An aspartate on a helix of the target, a chemotaxis protein from Sphingomonadales, stood out in the modelled binding site: the CDR2 loop of the starting nanobody gathered around it, offering hydrogen bonds from both backbone and side chain. All structures and changes in binding described here were computed, and none was checked by experiment.

Target sequence: MSAPAISVASPELGEALAGELERASRLLGELAFELGSDETTLRRHLTGLQSIDHVTQIMLNIATVLRAGEGTDQLAGVTLEDVAGRLRASLN

Starting nanobody: QVQLQESGGGLVQAGGSLRLSCAGSGRTSTIALMAWFRQAPGKEREFVSSILKLSGLTVYRDSVKGRFTIARDNAANAVYLQMNSLKPEDTAVYYCAALNKDTPELYWGQGTQVTVSS

Predicted structure:
């Protein structure tokens, strides 16, 4: 089944995929707990925690795009500037 | 060079609620995460909760999970701690902290007293 250039998935599949990204972000939350649940580990694992933060943000931004309907600015909820820029470049 | 100022502490009956606030100022672009710690008399300072700067992902110590909620307002460079179902064991000075993304240093507020009476 081919899709228009502005749609990759059905609304139902888009919602399901967004849900899986949110589940993945919750798993990263469990890792963040193991890496940073006291003063010493917060300081020791700063780089790892920042990586978790960045990946989580990317996944949630993609989930937002997957939920955006046709006839809306699909990138309106994207909060990372570099993600928004790359996605806008891809759409043109 | 981040300054943190807490507010919202006080005296409350067991089962009650309080909302703590922490406003950050200065070079807040260097913050990787913000957190709440607490210190009861005669005890070491302990982690309560944190929130990551970009994603808003949250971490809680087990003893407060389900009762406390950390939230942020990145535009205001602020974090909040909503404390519900408070117990006498929650009595402590609560500190706001910010972890610097370039050096592993924590910036600390002055603390706000929370006292939960039976």

That aspartate, target Asp53, met binder residues 52 to 55. Nearby, binder Leu57 and Val59 covered target Gly29, Ala32, Phe33 and Thr56. The binder's CDR3 lay against target Glu39, Leu42, Arg43 and Leu46, with CDR1 and aromatic framework residues also reaching this patch. Every substitution was made in the binder, and each round was compared with the parent sequence, meaning the best design up to that point.

## Round 1: Position 101

Lys101 to Arg, in CDR3, was computed to be unfavorable, and the parent sequence stayed. The lysine had only grazed target Leu46 and Gln50. Arginine preserved the charge, but the variant could not be placed reliably, so contacts did not explain the loss.

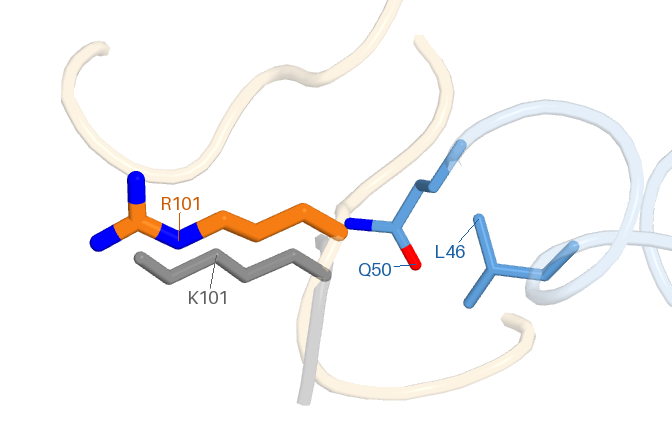
Lys101 to Arg, with the old side chain in gray, the new one in orange, and target Leu46 and Gln50 in blue. Only one of the repeated predictions is pictured each time, with dashes for its possible hydrogen bonds; the text goes by what most predictions agree on, which may be fewer bonds.

## Round 2: Position 53

Lys53 to Ser, in CDR2, was computed to be favorable and entered the parent sequence. Both residues hydrogen-bonded to target Asp53 through their backbone. Elsewhere, binder Leu54 gained target His54 and Leu80, and binder Phe37 gained target Asp38, while binder Phe47 lost target Asp38 and Leu42. A shorter side chain may have let the loop settle better.

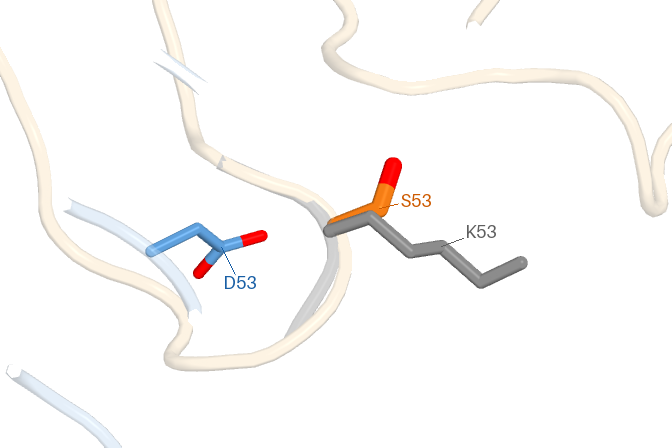
Binder Lys53 to Ser beside target Asp53.

## Round 3: Position 57

Changing Leu57 to Phe in CDR2 was computed to be strongly unfavorable, so leucine remained. It had rested on target Gly29, where the lack of a side chain allows a close approach to the helix. The variant had no dependable bound structure, but a rigid ring may have been too bulky there.

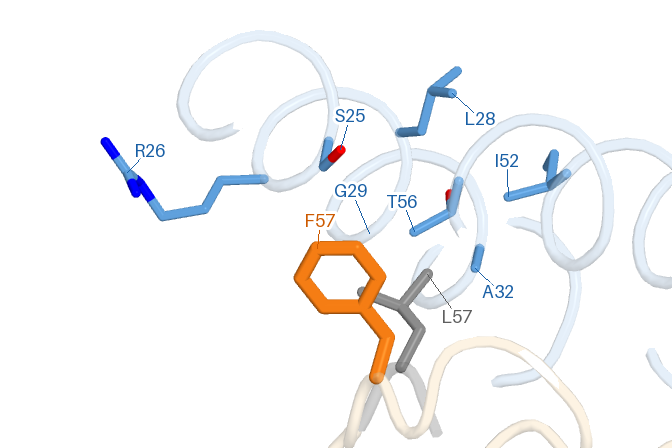
Leu57 to Phe among target residues including Leu28, Gly29, Ala32 and Thr56.

## Round 4: Position 104

The CDR3 substitution Pro104 to Ala was computed to be favorable and was carried forward. Proline had leaned against target Arg43, whereas alanine made a backbone hydrogen bond to it and touched target Leu46. Removing a proline ring frees the backbone amide and loosens the chain, which plausibly allowed the new bond.

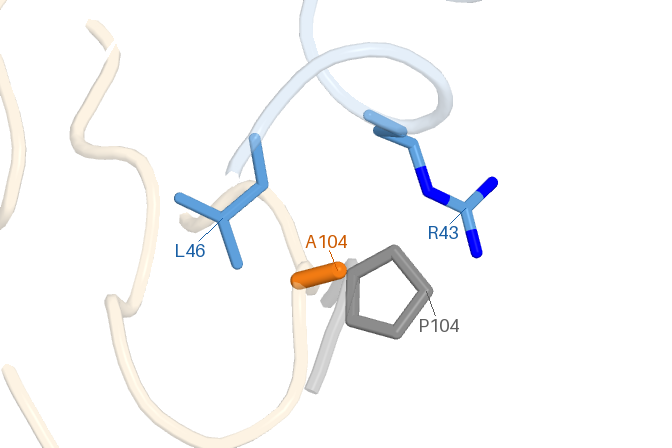
Pro104 to Ala with target Arg43 and Leu46.

## Round 5: Position 101

Lys101 to Val was computed to be neutral and was not adopted. Valine sat against target Gln50, which lysine had only brushed. Binder Leu106 gained target Leu42, while binder Leu54 lost target Gln57, so the small changes may have cancelled.

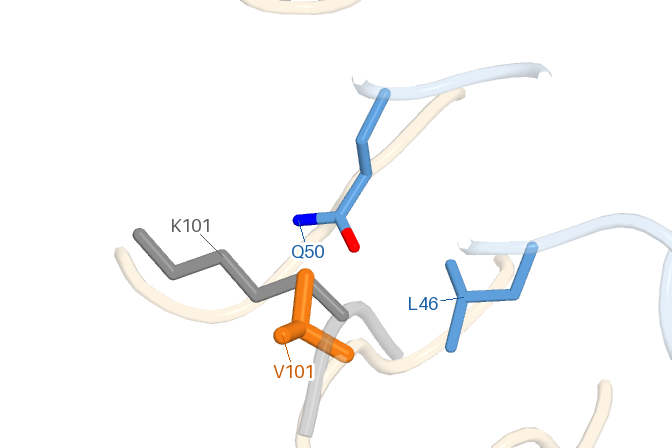
Lys101 to Val near target Leu46 and Gln50.

## Round 6: Positions 55 and 57

Together, Ser55 to Asn and Leu57 to Tyr were computed to be strongly unfavorable, and both were dropped. Serine had hydrogen-bonded to target Asp53 while fitting against target Thr56 and Gln57, and leucine had covered target Gly29 and Thr56. The new arrangement was uncertain. Both replacements were larger, suggesting crowding, though neither could be blamed individually.

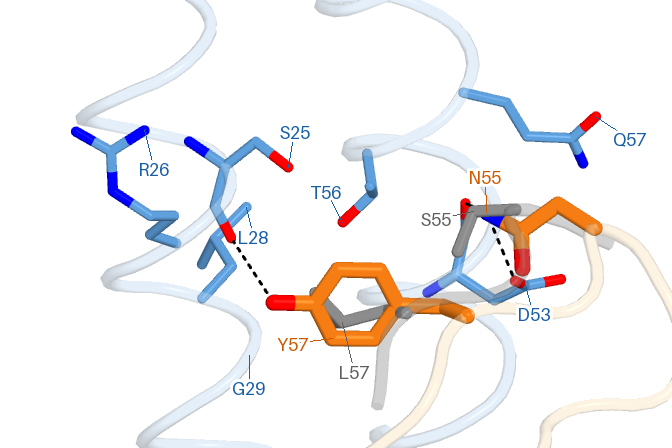
Ser55 to Asn and Leu57 to Tyr, with target residues including Gly29, Asp53, Thr56 and Gln57.

## Round 7: Position 52

Leu52 to Lys, in CDR2, was computed to be highly unfavorable and was discarded. Leucine had lain against target Asp53, so a salt bridge might have seemed possible, yet no trustworthy complex emerged. The cost of partly burying a charge may have outweighed any attraction to an aspartate already supplied with hydrogen bonds.

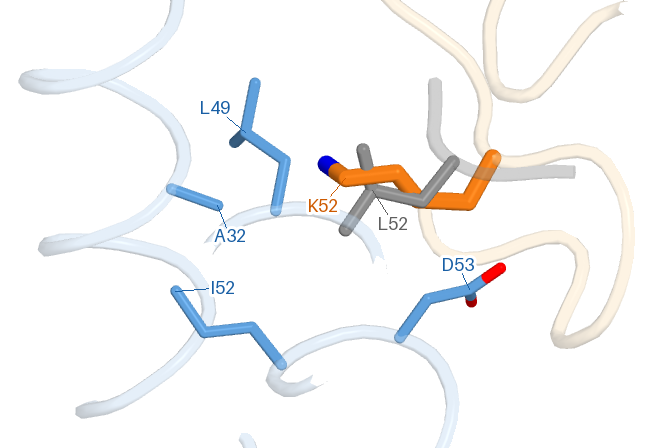
Leu52 to Lys with target Ala32, Leu49, Ile52 and Asp53.

## Round 8: Positions 33 and 55

Pairing Leu33 to Asp with Ser55 to Gly was computed to be strongly unfavorable, leaving the parent sequence unchanged. The variant's contacts could not be established. Aspartate put a charge where CDR1 had met the nonpolar target Leu42, and glycine removed the hydroxyl that bonded to target Asp53. Either could have accounted for the loss.

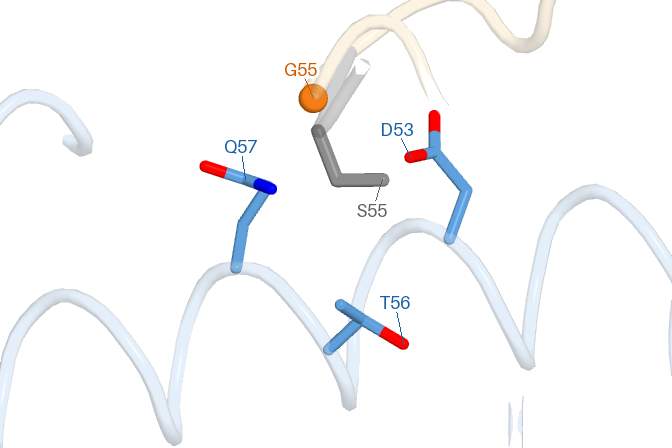
Ser55 to Gly beside target Asp53, Thr56 and Gln57.

## Round 9: Positions 52 and 54

Leu52 to Glu with Leu54 to Phe was computed to be very unfavorable, and neither was kept. Both leucines had touched target Asp53, and binder Leu54 had also reached target His54, Gln57 and Leu80. Repulsion between glutamate and the target aspartate was a plausible cause, but the geometry was unresolved and the added ring could also have mattered.

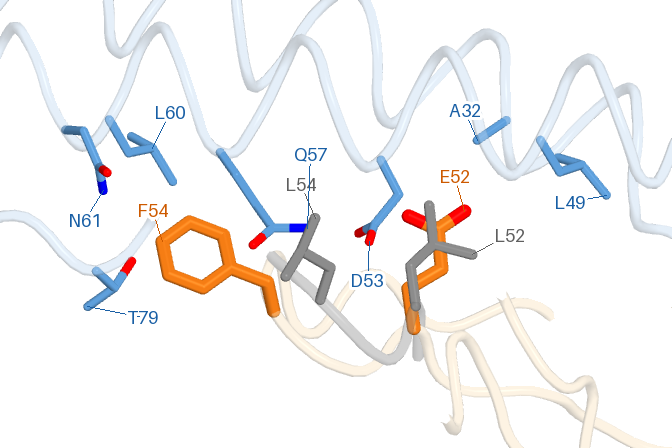
Leu52 to Glu and Leu54 to Phe among target residues including Leu49, Asp53, Gln57 and Leu60.

## Round 10: Position 53

Ser53 to Asp was computed to make little difference, so serine stayed. The backbone hydrogen bond to target Asp53 persisted. Tolerance of a negative charge so near that aspartate suggested that this binder position engaged the target mainly through its backbone.

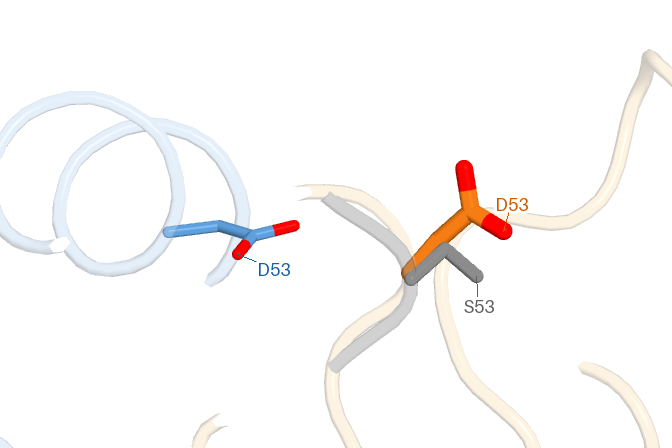
Binder Ser53 to Asp next to target Asp53.

## Round 11: Position 54

Leu54 to Asn was computed to be roughly neutral and was not carried forward. Asparagine kept the backbone bond to target Asp53 and added a side-chain bond, but gave up target His54 and Leu80. Binder Ser53 lost its bond to the aspartate and binder Phe37 left target Glu39, while binder Leu57 gained target Leu28. The gains apparently only repaid the losses.

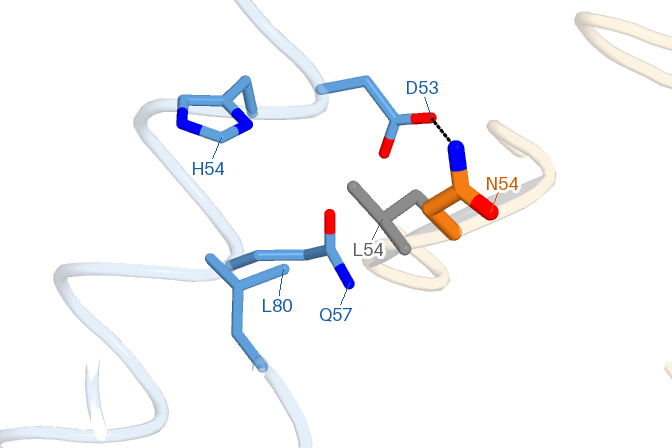
Leu54 to Asn with target Asp53, His54, Gln57 and Leu80.

## Round 12: Positions 52 and 54

The combination of Leu52 to Ile and Leu54 to Val was computed to be strongly unfavorable and was set aside. The leucines had both pressed on target Asp53, but their replacements could not be located with confidence. Isoleucine and valine are also hydrophobic, yet they branch next to the backbone, which may have distorted the loop.

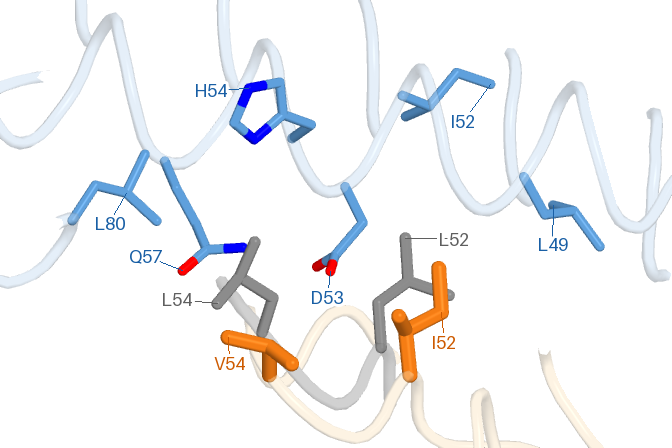
Leu52 to Ile and Leu54 to Val near target residues including Leu49, Asp53, His54 and Gln57.

## Round 13: Positions 55 and 99

Ser55 to Asp plus Leu99 to Lys was computed to be highly unfavorable, and the parent sequence stood. No reliable structure was obtained. An acid replaced a hydrogen-bond donor to target Asp53, and a base replaced the CDR3 leucine lying against target Leu42, Arg43 and Leu46. Like charges could therefore have met at either site.

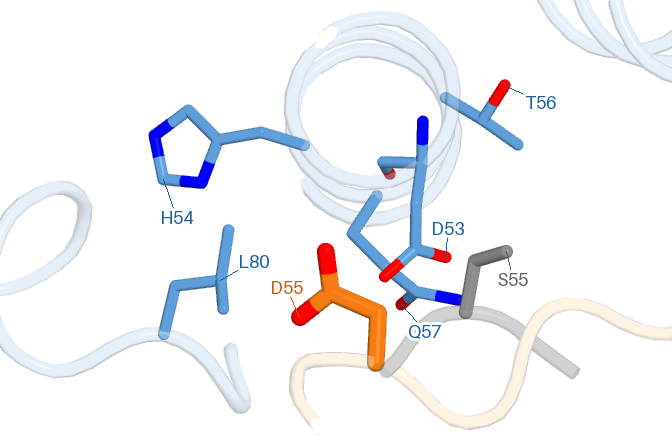
Ser55 to Asp with target Asp53, His54, Thr56, Gln57 and Leu80.

## Round 14: Positions 52 and 99

Made together, Leu52 to Ser and Leu99 to Ile were computed to be strongly unfavorable and were not retained. Serine replaced packing against target Asp53 with a hydrogen bond, and isoleucine still met target Leu42, Arg43 and Leu46. In the binder framework, however, Phe37 lost target Glu39 and Leu42, and Arg45 lost its salt bridge to target Glu39. The new bond seemingly could not make up for the lost contacts.

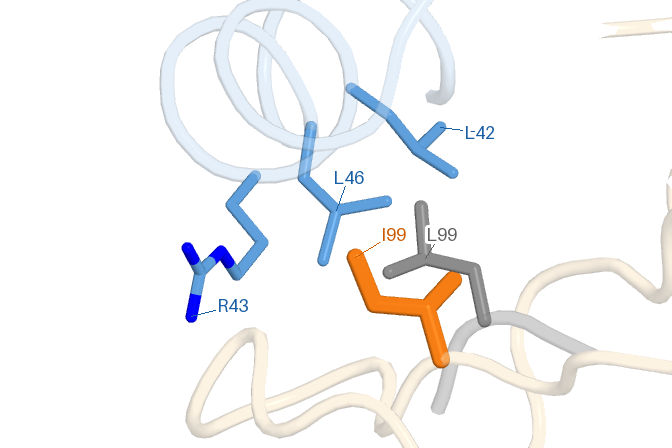
Leu99 to Ile against target Leu42, Arg43 and Leu46.

## Round 15: Positions 57 and 59

Leu57 to Phe with Val59 to Ser was computed to be very unfavorable, so neither advanced. The ring kept target Gly29 and Thr56 and added target Leu28, Ala32 and Ile52. Serine bonded to the backbone of target Phe33 but lost valine's contact with target Ala32, and contacts shifted elsewhere in CDR2 and the framework. Touching more of the target did not improve predicted binding, consistent with the result for Phe57 alone.

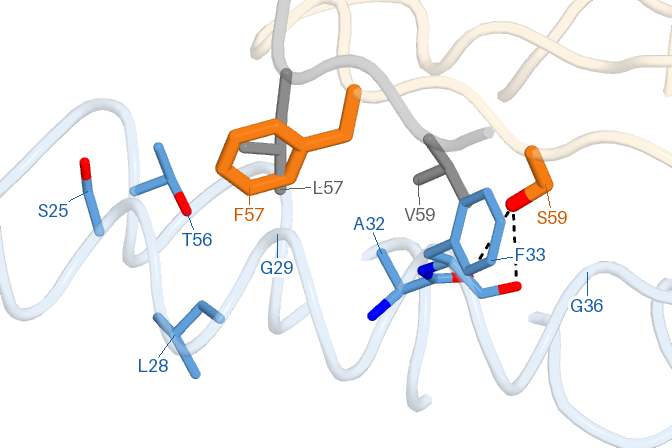
Leu57 to Phe and Val59 to Ser among target residues including Leu28, Gly29, Ala32 and Phe33.

## Round 16: Positions 33 and 52

Leu33 to Met and Leu52 to Ser were jointly computed to be strongly unfavorable, and both leucines stayed. They had contacted target Leu42 and Asp53, respectively, but the variant's placement was uncertain. Binder Ser52 was a suspect shared with round 14, although it had not been tested alone.

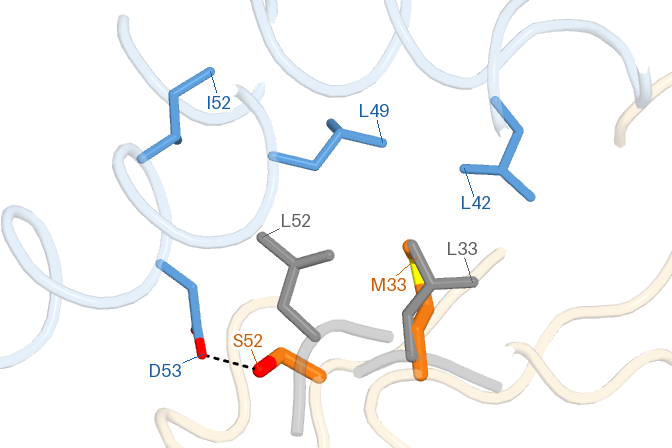
Leu33 to Met and Leu52 to Ser with target Leu42, Leu49, Ile52 and Asp53.

## Round 17: Positions 29 and 52

Ser29 to Asp with Leu52 to Phe was computed to be favorable, and both joined the parent sequence. Binder position 29, in CDR1, made no lasting contact before or after. Phenylalanine kept target Asp53 and extended to target Ala32 and Leu49, while binder Val59 lost target Ala32. Filling this nonpolar patch was the likelier explanation, though the two substitutions were not separated.

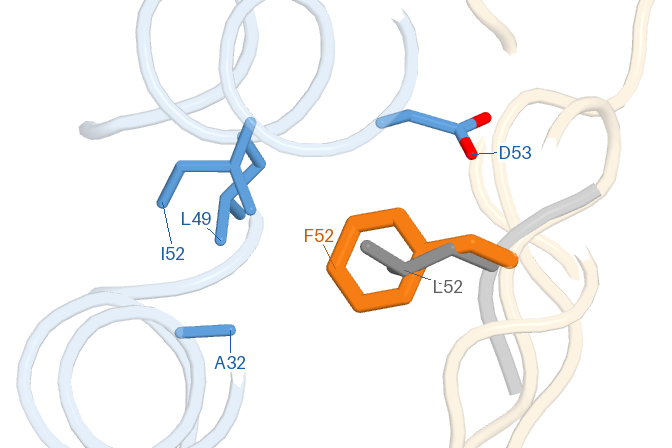
Leu52 to Phe with target Ala32, Leu49, Ile52 and Asp53.

## Round 18: Position 57

Leu57 to Ile was computed to be unfavorable, and leucine was retained. Both isomers touched target Gly29 and Thr56. Binder Val59 regained target Ala32, while binder Phe47 lost target Phe33. These small shifts did not clearly explain the result, though side-chain shape appeared to matter.

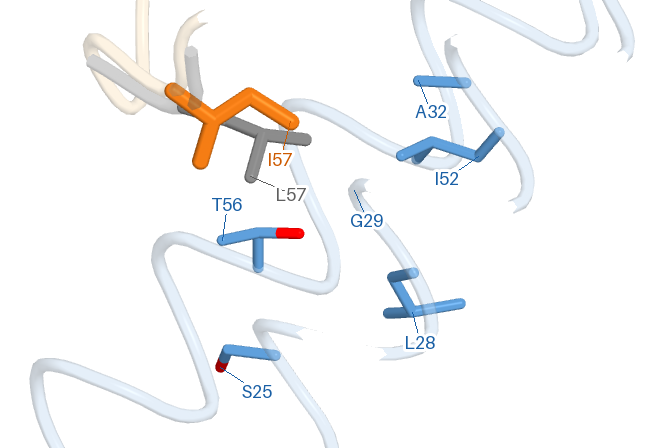
Leu57 to Ile near target residues including Gly29, Ala32 and Thr56.

## What the predictions favored

The best design came from round 17 and carried Ser29 to Asp, Leu52 to Phe, Lys53 to Ser and Pro104 to Ala. It was computed to be far more favorable than the start, with a confidently modelled interface.

Final nanobody: QVQLQESGGGLVQAGGSLRLSCAGSGRTDTIALMAWFRQAPGKEREFVSSIFSLSGLTVYRDSVKGRFTIARDNAANAVYLQMNSLKPEDTAVYYCAALNKDTAELYWGQGTQVTVSS

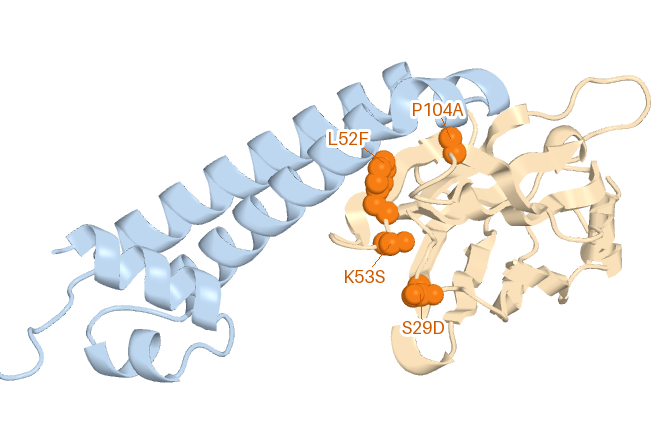
The final complex, with the target in pale blue, the binder in pale orange, and side chains that differ from the start as orange spheres.

The predictions favored a CDR2 loop that held target Asp53 through backbone hydrogen bonds and the small hydroxyl side chain of binder Ser55. Around that anchor, they favored phenylalanine at binder position 52 (tested only alongside Asp29), a short side chain at 53, and leucine at 57 over either isoleucine or a ring. Binder position 54 accepted leucine or asparagine.

At target Leu42, Arg43 and Leu46, the favored design kept nonpolar binder Leu33 and Leu99 and used alanine at 104 for a backbone hydrogen bond. Binder Phe37, Leu106 and Trp108 surrounded target Glu39, which formed a salt bridge with binder Arg45.

The predictions argued against lysine at binder position 52 and arginine at 101. On the weaker evidence of paired substitutions, they also discouraged acids at 33, 52 or 55, lysine at 99, serine at 52, and branching next to the backbone at 52 and 54. Overall, they favored close-fitting nonpolar side chains around an undisturbed set of hydrogen bonds to the target's aspartate.